Q: The target is a MarR family transcriptional regulator from Atopobiaceae.

Target sequence: MRQRDSPFVSSEVTTMEQEGRSLEDMHMLLYRAYHAQTNYLRPRMAQLGLGPGQPKLLAYLAVHGISTQHEMAAFFEVDDAAISRMLDLLRQAGLVRTTRGQDRRTKTVELTATGHGALAAWDSVCDNVQDVMLAGLSAEERATLAALLERVHENLATASAPAAPSHPAAPSHLATAPHGNPQGGAR

Starting minibinder sequence: MSEEAKKALEELMETARELHKKGLSVREVMIIIYLLVNEKVPTEERDDVWEELMKLFKKLEEADQ

Predicted complex (target, then binder):
Amino acid sequence: MRQRDSPFVSSEVTTMEQEGRSLEDMHMLLYRAYHAQTNYLRPRMAQLGLGPGQPKLLAYLAVHGISTQHEMAAFFEVDDAAISRMLDLLRQAGLVRTTRGQDRRTKTVELTATGHGALAAWDSVCDNVQDVMLAGLSAEERATLAALLERVHENLATASAPAAPSHPAAPSHLATAPHGNPQGGAR
Amino acid sequence: MSEEAKKALEELMETARELHKKGLSVREVMIIIYLLVNEKVPTEERDDVWEELMKLFKKLEEADQ
């Protein structure tokens, strides 16, 4: 199988891929499923007035509470300027508020009540997509699929881990809202 | 909250209850109400409105068991 996208990008090698269950190309099956989910979610996110990457910031604040911009930049592994620009968009939309800290050099961020409402609406969209993508699967099939995807994730995370102690990378279990996917920003 | 926002809140709460009574799940109702708040409530008043709406949604979820 051709690796990722770099050497060759032909997932349509044969007309029988769908019929033959071309399971020898598992990384392409995962890629296509992920992008199908993303493509399904994108217009629904826009309908809620949310931009790429915004749901993950809201979810972070719902879990961690009041946070500094620097803490969020470190968690998401982006520079402080990038986080500041993303948070400014959320503030302008009324979804977060920023407050100067006691030392006046620290800026803190928290969800507004409107921000909690936006996250709840987004979580509902994410629940709906689970119903769609898992339609026709039995409870046993759903449980098996979840376990297998978890094992795939663990295998790859282990293989990519640095030998030294891990940095506080944006772990995948916190990179998405409990129900949301990170929007396009992770590509 | 202004008198206009109070009126909008009462209308939104009644809409939420009616949609739920018609059989929509709380999840479906939340999406619809979120869109209506964005349409009908000025940004500076949305926090007060959402604080009350979240109380209603909790009650509706409890009613569904």

A: All structures and binding outcomes here are predictions from modeled complexes, not measurements.

Q: Suppose the binder has serine in place of Leu35. What happens to its binding?

A: It is predicted to weaken. Leu35, on the binder's second helix, rests against the target's Gln47 and Leu48, and with serine the binder has no reliable placement. Serine is probably too small and polar to cover that patch. The starting design remains the current lead.

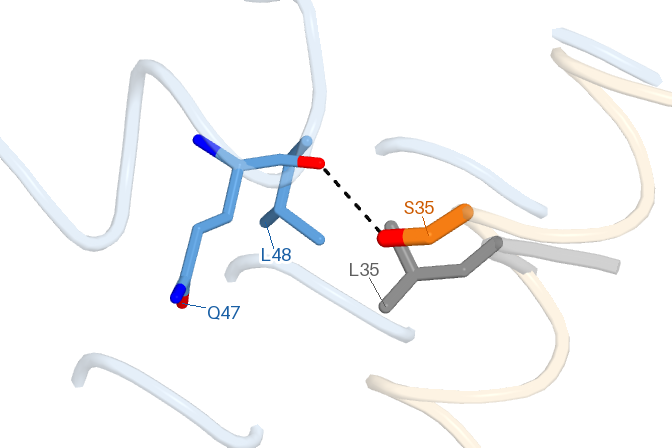
Serine (orange) in place of the binder's Leu35 (gray), with target residues Gln47 and Leu48 in blue. Dashes in these pictures mark polar contacts in a single prediction; the text follows the consensus of the predictions, so the two can differ.

Q: Is binding lower or higher with glutamine in place of Asp47?

A: Much lower, by prediction. Asp47, on the binder's third helix, forms a salt bridge with target Arg97, touches Ala113, and hydrogen-bonds to both the backbone and side chain of Thr114. The mutant's position is uncertain, but a longer, neutral side chain plausibly cannot reproduce that network.

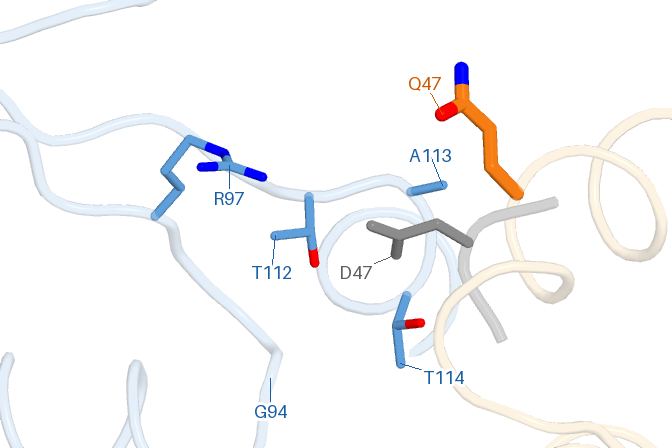
Glutamine in place of Asp47, near the target's Arg97, Ala113 and Thr114.

Q: Does valine in place of Ile31 disrupt association with the target?

A: No, predicted association is about the same. On the second helix, Ile31 lies against target Ser124 and Val125, whereas valine meets Ala121. The binder's Met54 gains contact with target His116, while its Arg27 and Asp47 lose contact with target Asp127 and Ala113, respectively. These changes may cancel out, and the swap is not kept.

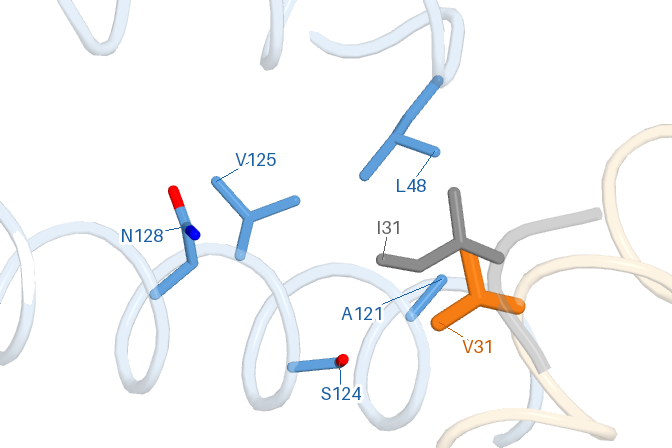
Valine in place of Ile31, beside the target's Ala121, Ser124 and Val125.

Q: What happens with valine in place of Leu35 and tyrosine in place of Asp47?

A: Binding is expected to weaken sharply, and no dependable arrangement emerges. Valine may fall short of target Gln47 and Leu48, while tyrosine puts a bulky ring where a compact carboxylate engages target Arg97 and Thr114. This mutant cannot separate the two effects.

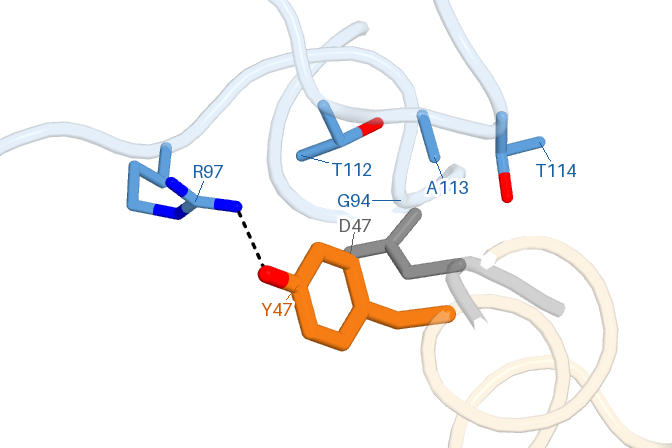
Tyrosine in place of Asp47, with the target's Arg97, Ala113 and Thr114.

Q: Is binding lower or higher with glutamate in place of Ile31?

A: Much higher in the prediction, and this mutant becomes the current lead. Glutamate gives up target Val125 but touches Ala121 and Ser124, and it hydrogen-bonds to Ser124, which neither isoleucine's nor valine's side chain can do. That bond may explain some of the gain.

Other contacts shift too. The binder's Arg27 and Met54 pick up target Asp123 and His116, respectively. Its Tyr34 loses a hydrogen bond to the backbone of target Leu48, and its Arg46 and Asp47 ease away from target Thr114 and Ala113.

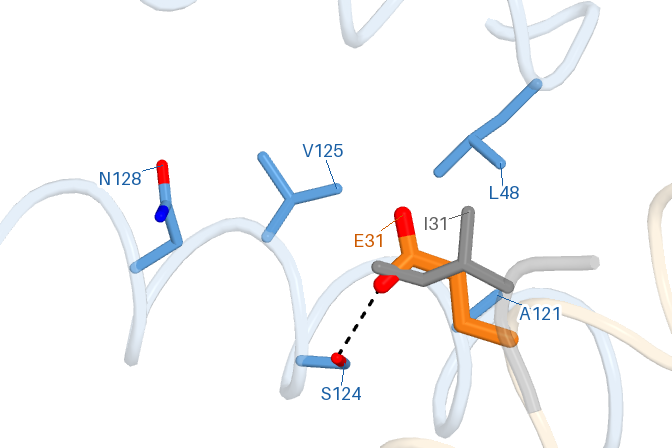
Glutamate in place of Ile31, beside the target's Ala121, Ser124 and Val125.

Q: Does methionine in place of Arg46 disrupt association?

A: Yes, severely, according to the prediction, which finds no trustworthy placement for the mutant. Arg46, on the third helix, only grazes target Thr114 in the current lead, so its direct contacts do not explain a loss this large.

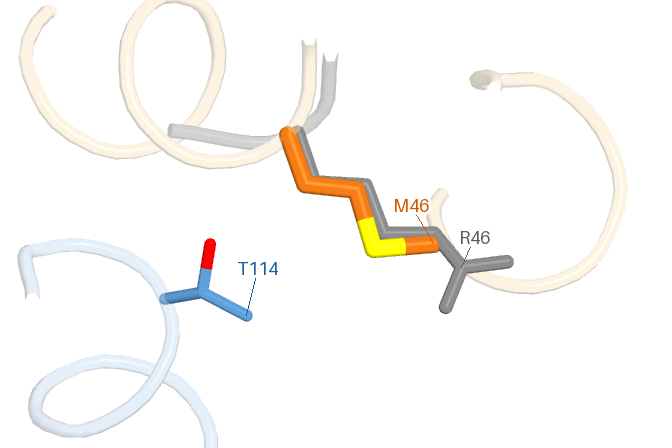
Methionine in place of Arg46, near the target's Thr114.

Q: Suppose isoleucine goes in place of Met54. What happens?

A: Predicted binding hardly changes. Met54, on the third helix, leans on target His116, while isoleucine touches Ala113 instead. One modest contact seems to substitute for another, and the current lead keeps methionine.

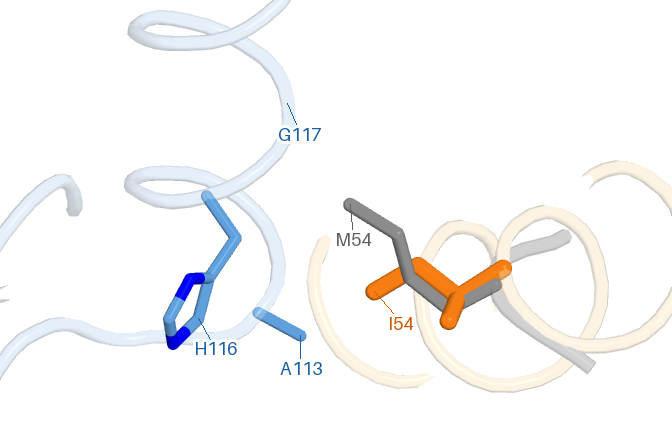
Isoleucine in place of Met54, with the target's Ala113, His116 and Gly117.

Q: Is binding lower or higher with glutamine in place of Thr43?

A: Higher, as modeled. Thr43, on the third helix, scarcely reaches target Ala93. Glutamine settles against that alanine and hydrogen-bonds to the backbone of target Gln92, so its extra length apparently brings a hydrogen-bond donor within range. The swap joins Glu31 in the current lead.

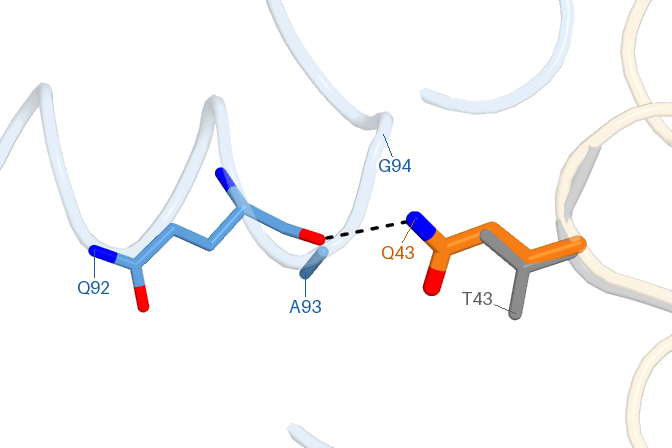
Glutamine in place of Thr43, beside the target's Gln92, Ala93 and Gly94.

Q: Does tyrosine in place of Glu31, together with isoleucine in place of Leu35, disrupt association?

A: No, association is predicted to improve. Tyrosine loses the hydrogen bond to target Ser124 but still touches it and Ala121, adds Leu48 and Val125, and hydrogen-bonds to Gln47. Its ring and hydroxyl thus span two helical stretches of the target. Ile35 meets target Gln47 and Leu48, as leucine does.

Tyrosine's broader coverage could account for the gain, but the swaps come together, so neither earns sole credit. The current lead now carries Tyr31, Ile35 and Gln43.

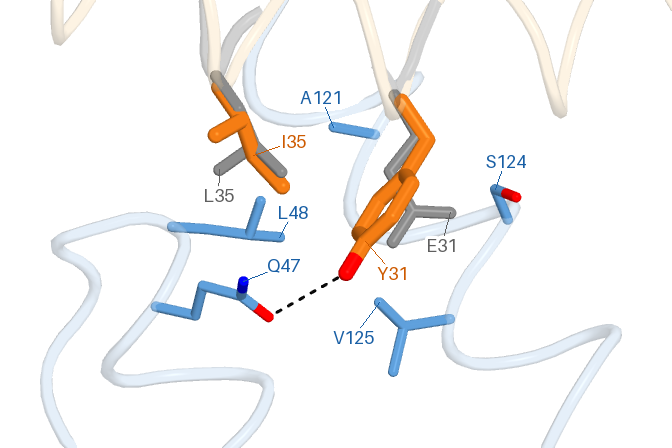
Tyrosine in place of Glu31 and isoleucine in place of Leu35, with the target's Gln47, Leu48, Ala121, Ser124 and Val125.

Q: What happens with glutamate in place of Arg27 and aspartate in place of Gln43?

A: Computed binding falls steeply. Arg27, on the second helix, lies along target Asp123 and Ser124 and forms a salt bridge with Asp127. Glutamate still touches Ser124 and bonds to its backbone, but brings a negative charge close to Asp127. The binder's Asp43, meanwhile, holds no stable contact, giving up target Gln92 and Ala93. Repulsion and lost reach may both contribute.

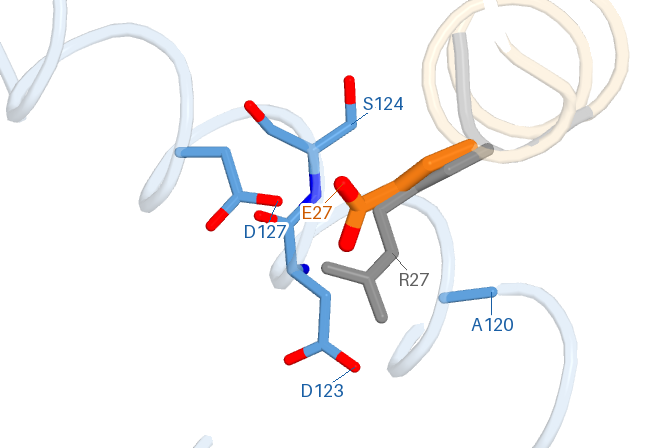
Glutamate in place of Arg27, near the target's Asp123, Ser124 and Asp127.

Q: Is binding lower or higher with glutamine in place of Arg27 and alanine in place of Tyr31?

A: Far lower, by prediction. Glutamine stays against target Asp123 and Ser124 but cannot form the salt bridge to Asp127. Of tyrosine's partners on the target, alanine retains only Ala121. The second helix loses both a charge pair and a broad contact surface, which likely compound each other.

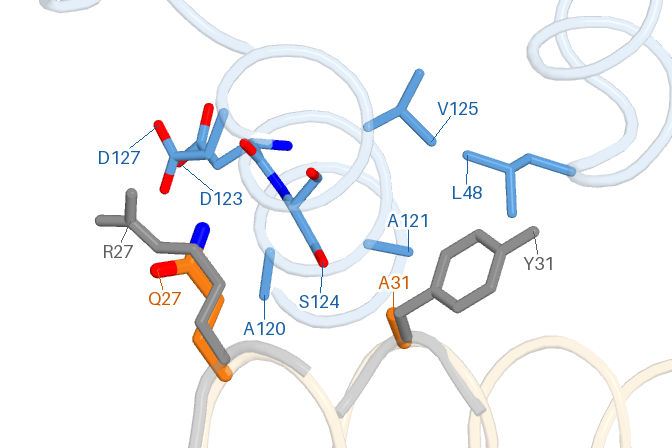
Glutamine in place of Arg27 and alanine in place of Tyr31, with the target's Leu48, Ala121, Asp123, Ser124 and Asp127.

Q: Does threonine in place of Tyr31, along with glutamate in place of Tyr34, disrupt association?

A: Yes, the predicted disruption is large, and the mutant cannot be placed with confidence. In the current lead, Tyr34 on the second helix covers target Leu48, Gly117, Ala118 and Ala121, next to the patch under Tyr31. Removing both rings and putting a charge over this largely nonpolar surface probably suits it poorly, though each swap's share is unknown.

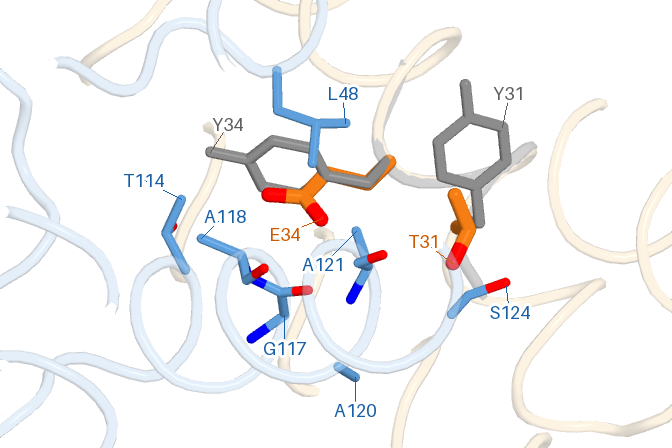
Threonine in place of Tyr31 and glutamate in place of Tyr34, overlaid on the current lead's pose near the target's Leu48, Gly117, Ala118 and Ala121.

Q: Suppose histidine goes in place of Arg27. What happens to binding?

A: It is expected to weaken. Histidine preserves the contacts with target Asp123 and Ser124, but the salt bridge to Asp127 becomes a hydrogen bond. A mostly neutral ring presumably complements this acidic patch less well than a positive charge does.

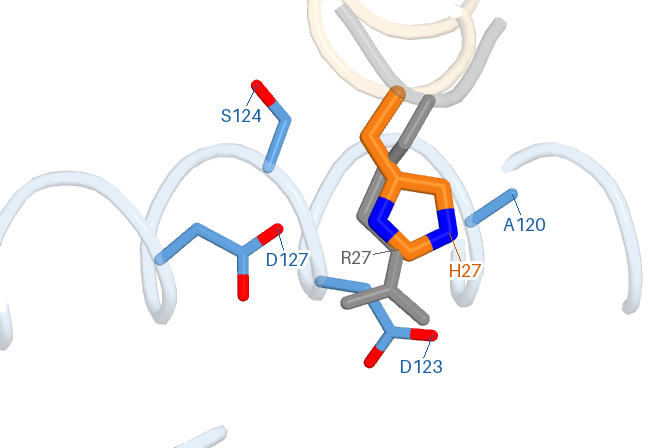
Histidine in place of Arg27, beside the target's Asp123, Ser124 and Asp127.

Q: Is binding lower or higher with only glutamine in place of Arg27?

A: Lower, as modeled. Glutamine touches target Asp123 and Ser124 and hydrogen-bonds to Asp127 and the backbone of Asp123, while the binder's Arg46 gains contact with target Thr114. As with histidine, neutral hydrogen bonds seem unable to make up for the salt bridge.

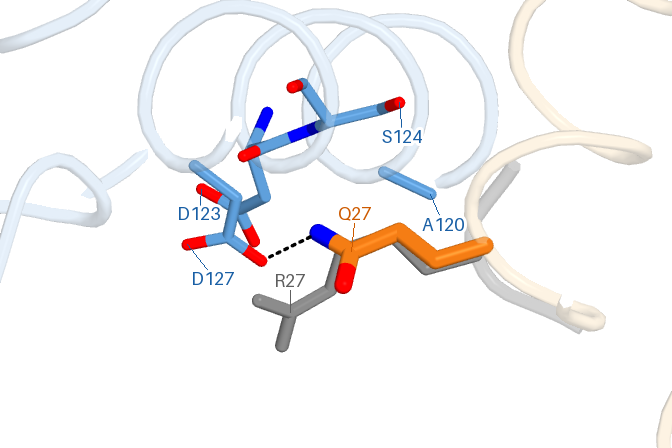
Glutamine in place of Arg27, with the target's Asp123, Ser124 and Asp127.

Q: Does alanine in place of Tyr31 disrupt association on its own?

A: Yes, predicted association weakens. Alanine reaches only target Ala121, losing Leu48, Ser124, Val125 and the hydrogen bond to Gln47, which suggests that tyrosine's reach matters. This swap and glutamine in place of Arg27 each cost less alone than together, consistent with both positions contributing.

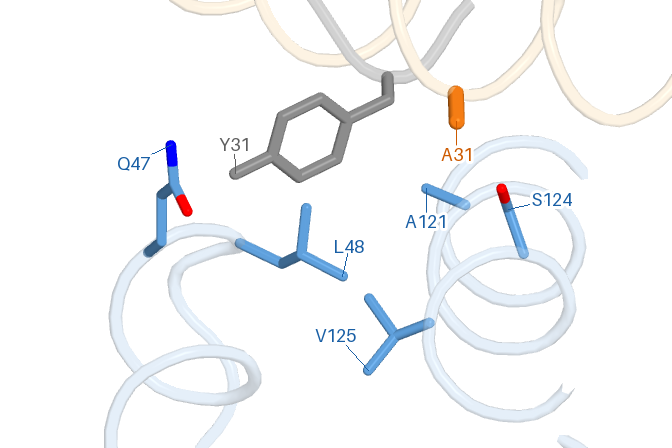
Alanine in place of Tyr31, with the target's Gln47, Leu48, Ala121, Ser124 and Val125.

Q: What happens with glutamine in place of Tyr34 and histidine in place of Trp50?

A: Binding is predicted to weaken greatly. Trp50, on the third helix, covers target Ala113, Thr114 and Gly117, and histidine keeps only the first two. Gln34 retains target Leu48, Ala118 and Ala121 and bonds to the backbone of Ala118, but it too leaves Gly117. Glycine has no side chain, so large rings may be needed to fill the space above it.

Elsewhere, the binder's Met30 and Met54 lose target Ala120 and His116. Its Asn38 gains a bond to the backbone of target Leu48 and its Arg46 meets target Thr114, apparently without compensating. Neither swap can be blamed alone.

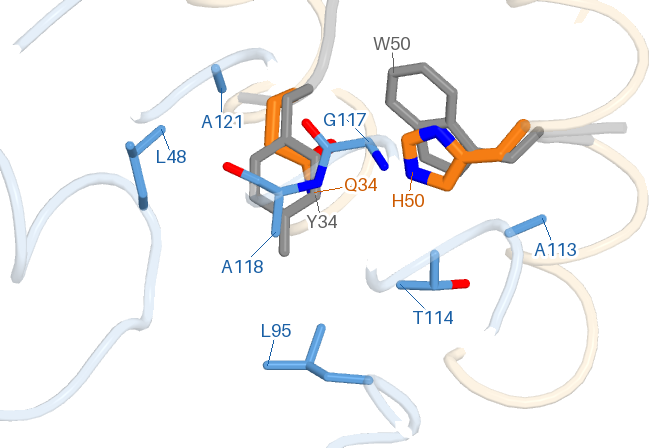
Glutamine in place of Tyr34 and histidine in place of Trp50, near the target's Leu48, Ala113, Thr114, Gly117 and Ala118.

Q: Is binding lower or higher with leucine in place of Asp47 and histidine in place of Glu51?

A: Much lower in the prediction, with no well-defined complex. Leucine's side chain cannot reproduce aspartate's hydrogen bonds to target Thr114, whereas Glu51, also on the third helix, merely brushes target Ala113. Losing Asp47 is the likelier cause, given the result with glutamine there, but His51 may contribute.

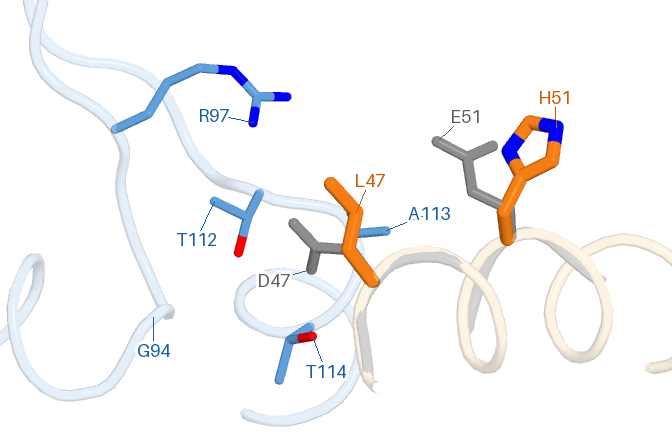
Leucine in place of Asp47 and histidine in place of Glu51, overlaid on the current lead's pose near the target's Arg97, Ala113 and Thr114.

Q: Does glutamate in place of Arg46 disrupt association?

A: Yes, computed association is far weaker. Both side chains only skim target Thr114, and the binder's Asp47 even gains a hydrogen bond to the backbone of target Ala113, so the contacts offer no explanation. Since methionine also fares badly here, the positive charge may matter indirectly.

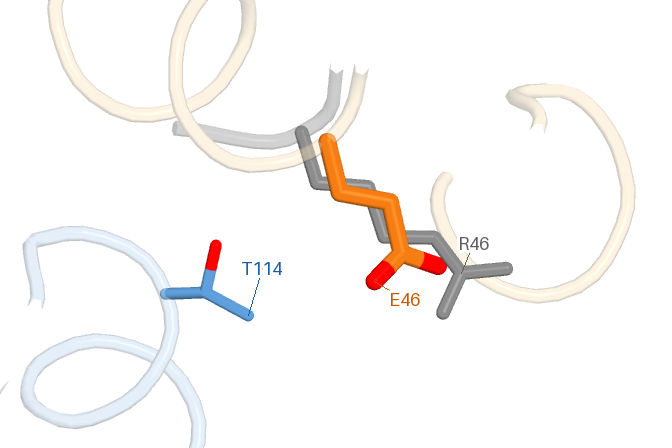
Glutamate in place of Arg46, near the target's Thr114.

Q: Which design comes out best overall?

A: The one with tyrosine in place of Ile31, isoleucine in place of Leu35 and glutamine in place of Thr43. Its predicted binding is far better than the starting design's, and its interface is modeled with confidence.

Final sequence: MSEEAKKALEELMETARELHKKGLSVREVMYIIYILVNEKVPQEERDDVWEELMKLFKKLEEADQ

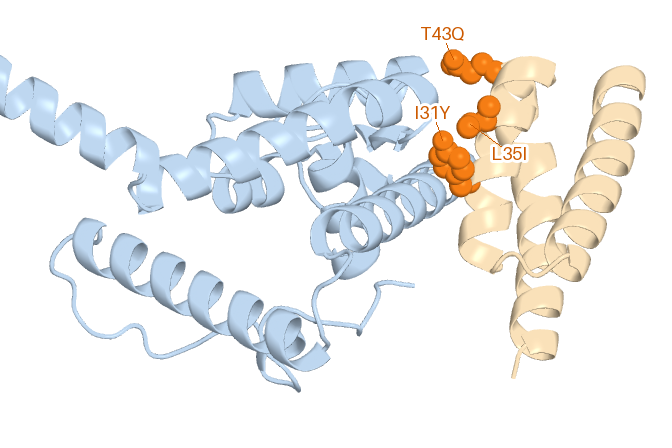
The whole final complex, with the target in pale blue, the binder in pale orange and the side chains that differ from the start as orange spheres.

Q: What does this target want from a binder?

A: On the binder's second helix, the predictions favor a positive arginine at 27, facing target Asp123 and Asp127. They favor tyrosine at 31, reaching from target Gln47 to Val125, and another at 34, over target Leu48, Gly117 and the nearby alanines. Position 35 suits a sizable nonpolar residue such as isoleucine or leucine.

On the third helix, they favor glutamine at 43 to reach the backbone of target Gln92, aspartate at 47 to hydrogen-bond with target Thr114, and tryptophan at 50 over target Ala113 and Gly117. Arg46 is worth keeping despite its slight contact, while position 54 accepts methionine or isoleucine. The support for Tyr34 and Trp50 comes only from paired swaps.

The predictions disfavor neutral or negative replacements at 27 and 46, serine at 35, giving up Asp47, and shrinking the aromatic side chains, even when the replacement adds a hydrogen bond.